Engineer: This site on a Nudix hydrolase domain-containing protein from Pentapetalae sets greasy side chains beside glutamates. How does a nanobody cover the former without stranding the charges?

The target: MACMVSRTGRHLQRYNKGCRLVVGCIPYRYKNGSDGAINNELEVLVISSQKSQGMMFPKGGWELDESVDEAASRESLEEAGVLGNVESQLGKWSFKSKSCGIYREGYMFPLLVTEQLEEWPEKNVRQRIWMTVAEAREVCRHGWMKEALDILVDRLKSQQHKEEEEEALDILVDRLKSQQHKEEEEEALDILVDRLKSQQHKEEEEALDILVDRLKSPQHKEEEEEDGVPPPALN

The starting nanobody, numbered sequentially: QVQLQESGGGLVQAGGSLRLSCAASGNNLKVPILGWYRQAPGKEREFVAAISSGGNTDYADSVKGRFTISRDNAKNTVYLQMNSLKPEDTAVYYCASLNYGYWGQGTQVTVSS

Co-folded model of the target and the binder:
Amino acid sequence: MACMVSRTGRHLQRYNKGCRLVVGCIPYRYKNGSDGAINNELEVLVISSQKSQGMMFPKGGWELDESVDEAASRESLEEAGVLGNVESQLGKWSFKSKSCGIYREGYMFPLLVTEQLEEWPEKNVRQRIWMTVAEAREVCRHGWMKEALDILVDRLKSQQHKEEEEEALDILVDRLKSQQHKEEEEEALDILVDRLKSQQHKEEEEALDILVDRLKSPQHKEEEEEDGVPPPALN
Amino acid sequence: QVQLQESGGGLVQAGGSLRLSCAASGNNLKVPILGWYRQAPGKEREFVAAISSGGNTDYADSVKGRFTISRDNAKNTVYLQMNSLKPEDTAVYYCASLNYGYWGQGTQVTVSS
Repeated sequence: MACMVSRTGRHLQRYNKGCRLVVGCIPYRYKNGSDGAINNELEVLVISSQKSQGMMFPKGGWELDESVDEAASRESLEEAGVLGNVESQLGKWSFKSKSCGIYREGYMFPLLVTEQLEEWPEKNVRQRIWMTVAEAREVCRHGWMKEALDILVDRLKSQQHKEEEEEALDILVDRLKSQQHKEEEEEALDILVDRLKSQQHKEEEEALDILVDRLKSPQHKEEEEEDGVPPPALN
Repeated sequence: QVQLQESGGGLVQAGGSLRLSCAASGNNLKVPILGWYRQAPGKEREFVAAISSGGNTDYADSVKGRFTISRDNAKNTVYLQMNSLKPEDTAVYYCASLNYGYWGQGTQVTVSS
């Protein structure tokens, strides 16, 4: 029953040039709770606004006694009752507020949900509901939160494509290791590696170089069985 | 414009059951979140249950385990199955589109002791 009360008061709030600093999260999950399943649907958690119509993502003031990641985590717990892993910042937005100053600066973070609490500080004053990305875009009242959501979706798609390329390459490597390979296959592999490097897959370049050296070793001559497996697709 | 029409209210004895329905209609109808609120005499309107078009739900603590919200997306209709009714469940029940703030006109539920 820890953390049953939201923090209040503005004496610890951060400001930049008179504008209050705000931190928020987009809590997300895959519907079946398993990362990496191709057919899992991405869902995000929206909450009701306390004072106006519409739905939004958790957000609140960034306080002096916490890091930005701690603030993002705290607001998600207080307003939405979820815990998880805060990921790299989605961006920064300026937006107008009626309550103080002309602009506020908001920082938004993904939060991969690992736990959903049955009791949380704002349970009695906010509804929370999981939605698909399309549903969340439809109901979200803030344009800048829709932009943050779009950035998250694009980032997750890019991560999935990169993982799929790595998996396809691993499968190709395993097949080449189990088969007798020929000089022409080594030449094709060299061409593939050059294409991958030219597409700036920097973190994978050293691994590819090691793999090519292994595949060109004469100690890996095995009888090849041709099943018509093409090289992995490049995106 | 979204229009919400409730039905299924009435008088029931304590321990009994009722099923409320709410049909949503309108031009370019999108109702991603539908739900139920209730208002007893002399009290403020309170949340009862909500459901997304994807089937995710949320319930007030006072009704968990007794009430079940469901929806038919093809008909844009939400249902509230109310079981094990208590006299304190007596209220006017309102269907709502939570994201747009549209409300139905309400249906009376009365639970006699």

Analyst: Every structure and outcome here is a computed prediction, with no laboratory measurement behind it. Initially, the binder's Ile33, Ser52, Pro32 and Asn99 cover a patch formed by target Met55, Ile129, Met131 and Val139, while CDR2 hydrogen-bonds to target Glu43 and Glu135.

Engineer: With Pro32 to His in CDR1 and Asn56 to Phe in CDR2, does the binder attach better?

Analyst: No, it is predicted to attach far less well, with no reliable pose. Pro32 rests on target Val139, and Asn56 hydrogen-bonds to target Arg29, Glu43 and the Trp130 backbone. Phenylalanine cannot supply those bonds, though either substitution could be responsible.

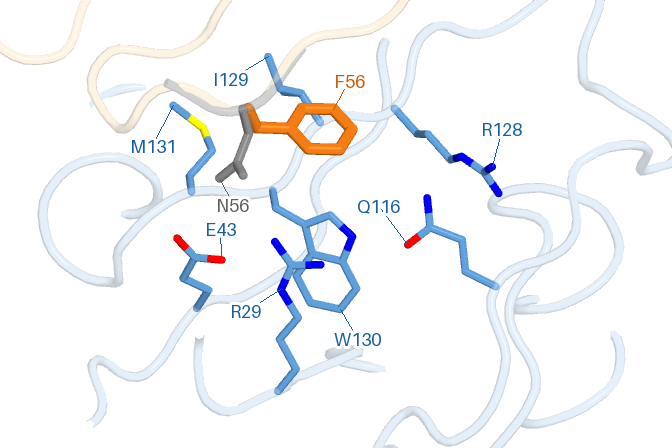
Asn56 to Phe, overlaid on the earlier pose near target Arg29, Glu43 and Trp130, with the old side chain gray, the new orange and the target blue. Each close-up shows one of several predicted models, with close polar atoms joined by dashes; a bond that most other predictions lack is treated as absent in the text.

Engineer: Does Asn99 to Leu, in CDR3, retain, exceed or fall short of the working design's binding?

Analyst: It falls far short in the prediction. Asn99 lies against target Val139, seemingly a good partner for leucine, yet no convincing pose emerges. That contact doesn't explain the loss.

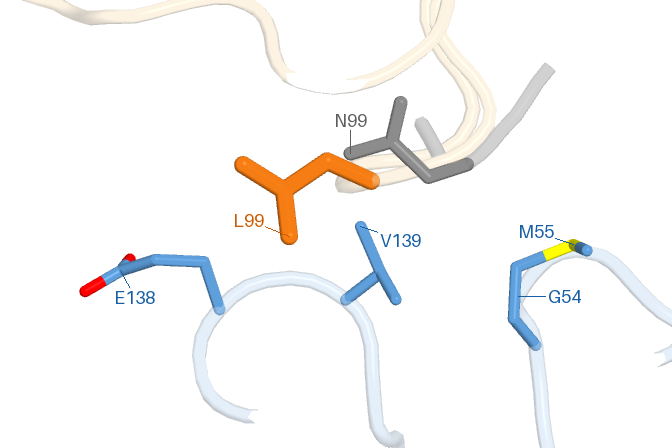
Asn99 to Leu, with target Met55 and Val139.

Engineer: Does Pro32 to Met with Asn99 to Val reduce binding?

Analyst: Yes, predicted binding drops sharply. Both original residues touch target Val139, and the candidate has no dependable placement. Proline's rigidity may support CDR1, but its role isn't isolated.

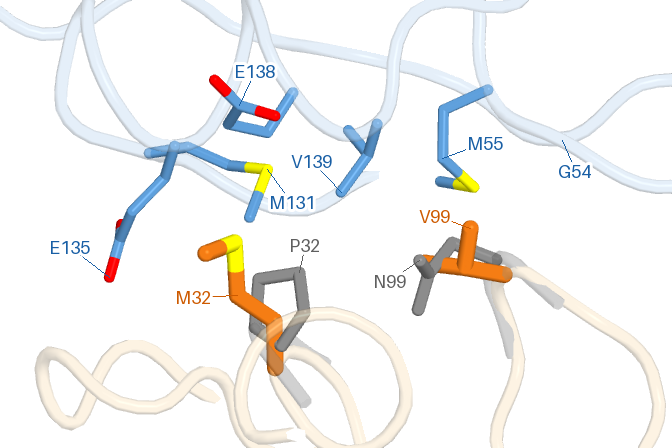
Asn99 to Val and Pro32 to Met, with target Glu138 and Val139.

Engineer: Are Ala50 to Gly and Gly54 to Tyr, both in CDR2, beneficial?

Analyst: No, the pair is predicted to be very detrimental, leaving the pose uncertain. Ala50 only grazes target Ile129, while the binder's Gly54 backbone bonds to target Glu135. A bulky ring might crowd that bond, or the new glycine might loosen the loop.

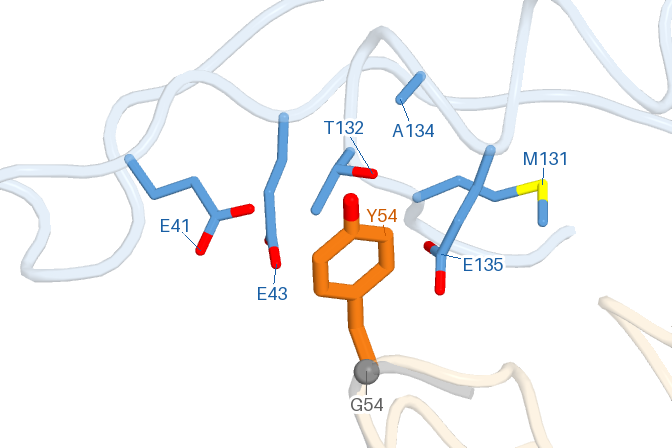
Gly54 to Tyr, overlaid on the earlier pose near target Thr132 and Glu135.

Engineer: Is attachment better after Ser53 to Leu and Asn99 to Asp?

Analyst: No, it is expected to be much weaker, and no pose is trustworthy. Leucine removes the hydroxyl that bonds to target Glu135, while aspartate puts a charge beside target Val139. Either could matter.

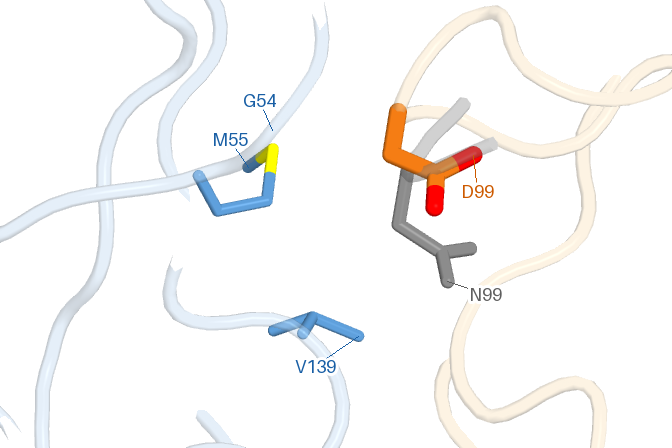
Asn99 to Asp, with target Gly54, Met55 and Val139.

Engineer: How does Ser52 to Thr with Asn99 to Glu compare with the working design?

Analyst: It exceeds it in predicted binding, and both substitutions carry forward. Threonine's extra methyl extends the packing from target Ile129 to Met131. Glu99 keeps the Val139 contact and adds a backbone-to-backbone hydrogen bond with target Gly54, while binder Pro32 gains target Glu138. The credit can't be divided.

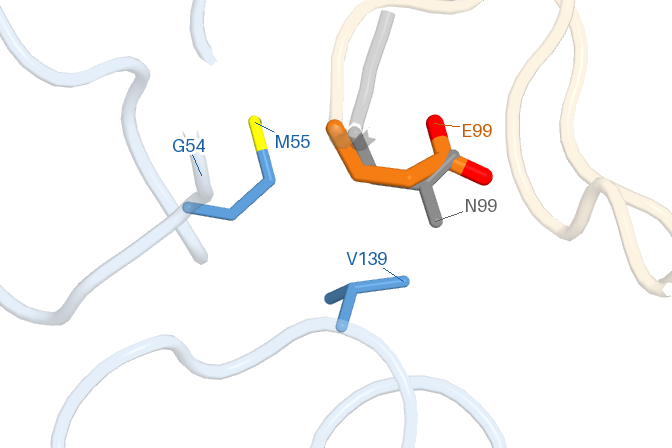
Asn99 to Glu, with target Gly54, Met55 and Val139.

Engineer: Does Leu98 to Trp, in CDR3, weaken binding?

Analyst: No, it increases predicted binding and joins the working design. Leucine meets only target Gln127, whereas tryptophan spreads across Met55, Gln127, Arg128 and Ile129. The broad ring probably buries more surface, outweighing the Gln127 contact lost by framework Phe47.

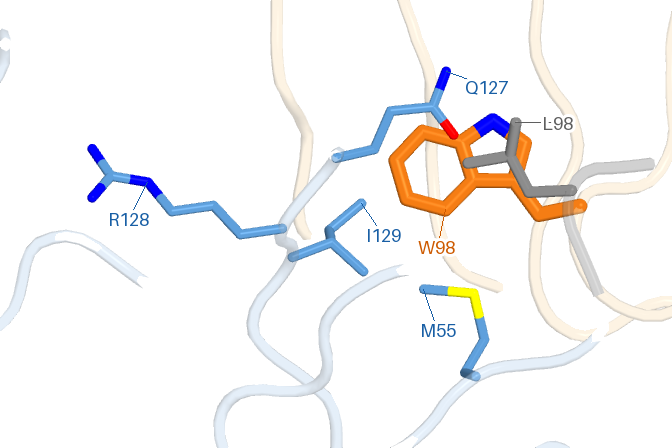
Leu98 to Trp, with target Met55, Gln127, Arg128 and Ile129.

Engineer: Do Asn56 to Asp and, in CDR3, Gly101 to Ala help engagement?

Analyst: No, together they are computed to harm it badly, with no credible pose. Gly101 merely brushes target Gln53. Asn56 bonds to target Glu43 and the Trp130 backbone, and aspartate would replace its hydrogen-bond donor with a negative charge facing a glutamate. That is a plausible cause, though unproven in a pair.

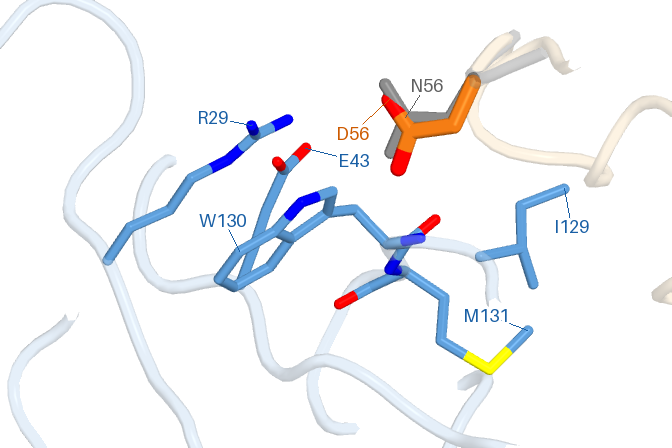
Asn56 to Asp, overlaid on the earlier pose near target Glu43 and Trp130.

Engineer: Does the binder attach better with Ser53 to Arg?

Analyst: No, predicted attachment is about as before, so serine stays. Arginine gives up hydrogen bonds to target Glu135 for a salt bridge with Glu138, on the same helix. The exchange appears roughly even.

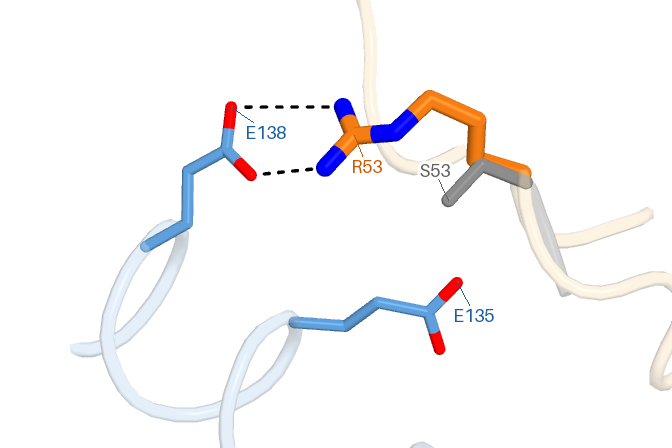
Ser53 to Arg, with target Glu135 and Glu138.

Engineer: Where do Thr52 to Leu and Ser53 to Glu leave binding?

Analyst: Far short of the working design, by prediction, and without a settled pose. Leucine may be too large for threonine's place against target Ile129 and Met131. Glutamate at 53 would face target Glu135 and Glu138, inviting repulsion where serine forms hydrogen bonds.

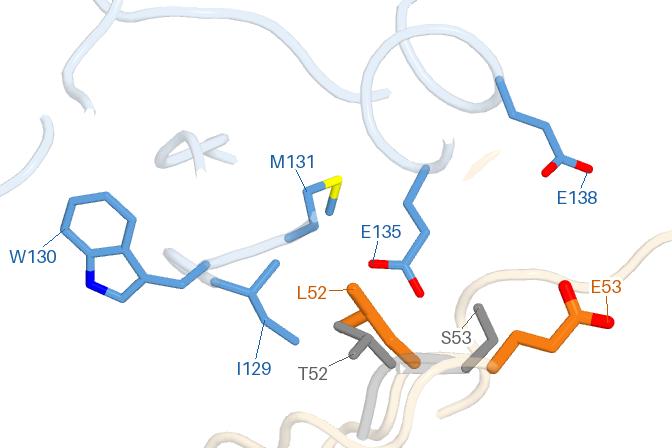
Thr52 to Leu and Ser53 to Glu, with target Ile129, Met131, Glu135 and Glu138.

Engineer: Is binding reduced by Ile33 to Asp in CDR1 with Asp58 to Lys in CDR2?

Analyst: Yes, greatly in the model, which cannot place this candidate reliably. Ile33 nestles among target Met55, Ile129, Met131 and Val139, where burying a charge should be costly. Asp58 only skims target Arg128 and Ile129, but lysine could add repulsion from that arginine.

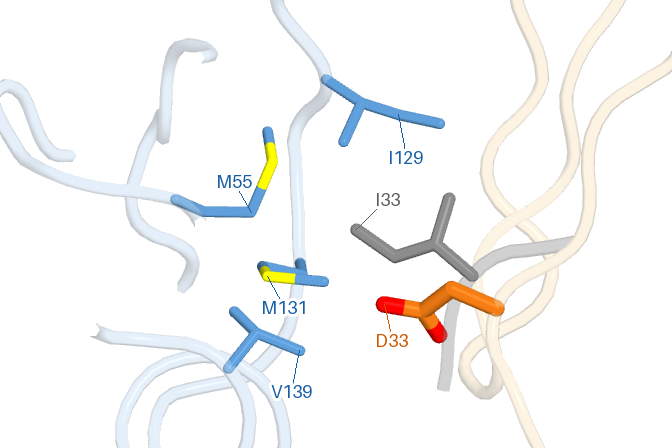
Ile33 to Asp, overlaid on the earlier pose near target Met55, Ile129, Met131 and Val139.

Engineer: Can Thr52 to Val with Gly54 to Ser be considered beneficial?

Analyst: Yes, the pair is predicted to be beneficial, and the working design takes both. Valine, threonine's nonpolar counterpart, keeps target Ile129 and Met131 and also touches Glu135. Ser54 preserves the backbone bond to Glu135 and adds one through its hydroxyl. Either substitution may offset binder Ile33 losing target Ile129.

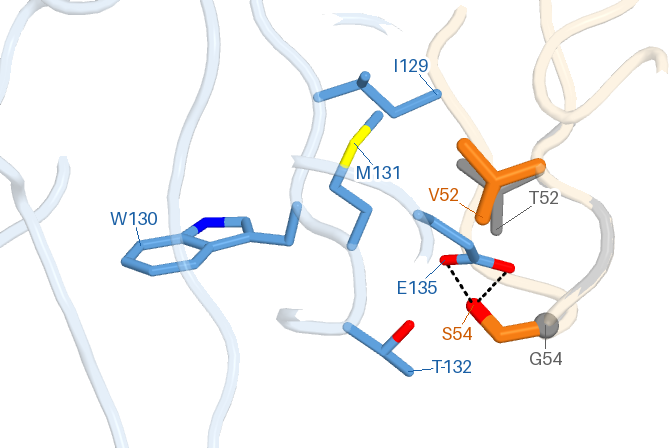
Thr52 to Val and Gly54 to Ser, with target Ile129, Met131 and Glu135.

Engineer: Do Val52 to Ile and Ser53 to Phe improve attachment?

Analyst: No, modelled attachment is far poorer. Isoleucine holds target Ile129 and Met131 but loses Glu135, and phenylalanine trades a hydrogen bond to Glu135 for a glancing touch. Binder Asn56 also stops packing against target Trp130. The added bulk may displace CDR2.

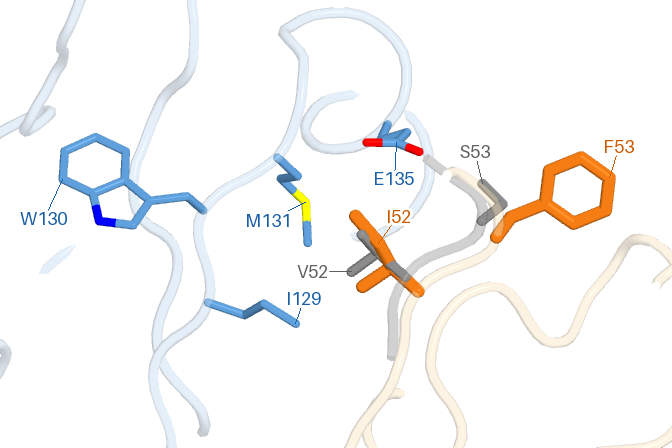
Val52 to Ile and Ser53 to Phe, with target Ile129, Trp130, Met131 and Glu135.

Engineer: Does Ser53 to Arg with Ser54 to Asp retain, exceed or fall short of the working design?

Analyst: It roughly retains predicted binding, and isn't adopted. Arg53 forms salt bridges with target Glu135 and Glu138. Asp54 trades its hydrogen bonds from Glu135 to target Thr132 and packs against Met131, and binder Asp58 gains target Ile129. However, Asn56 loses its bond to the target's Trp130 backbone, and Glu99 loses target Val139. Gains and losses seem to cancel.

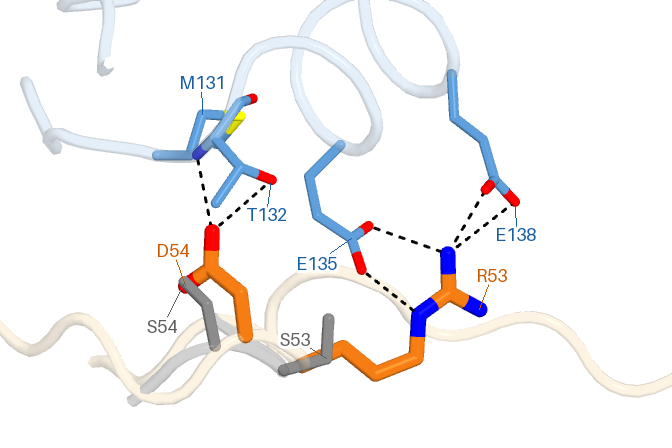
Ser54 to Asp and Ser53 to Arg, with target Thr132, Glu135 and Glu138.

Engineer: Which design is best overall?

Analyst: The one carrying Ser52 to Val, Gly54 to Ser, Leu98 to Trp and Asn99 to Glu. It is predicted to bind far better than the start, with a confidently modelled interface.

Its sequence: QVQLQESGGGLVQAGGSLRLSCAASGNNLKVPILGWYRQAPGKEREFVAAIVSSGNTDYADSVKGRFTISRDNAKNTVYLQMNSLKPEDTAVYYCASWEYGYWGQGTQVTVSS

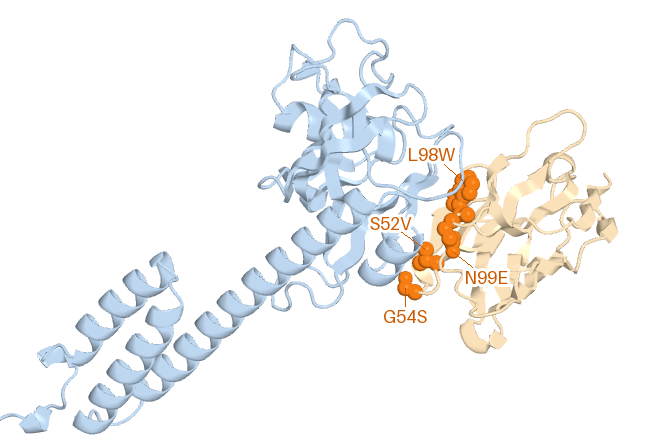
The final complex, target pale blue and binder pale orange, with side chains that differ from the start as orange spheres.

Engineer: What does this target want from a binder?

Analyst: The predictions favor nonpolar cover for the target's patch: Pro32 on Val139, Ile33 on Met55 and Met131, compact Val52 on Ile129 and Met131, and broad Trp98 on Met55 and Gln127. Trp98 is the only gain traceable to a single substitution. Glutamate suits binder position 99, beside target Val139.

For the target's acids, they favor hydrogen-bond donors: Ser53 and Ser54 for Glu135, and Asn56 for Glu43. Arginine is tolerated at 53. In the framework, Tyr37, Asp61 and Lys64 pair with target Gln127, Lys123 and Glu118, respectively.

They disfavor leucine at binder position 99. Less certainly, since these substitutions come in pairs, they argue against replacing Pro32 or Asn56, a charge at 33, anything larger than valine or threonine at 52, greasy or acidic residues at 53, and a bulky ring at 54.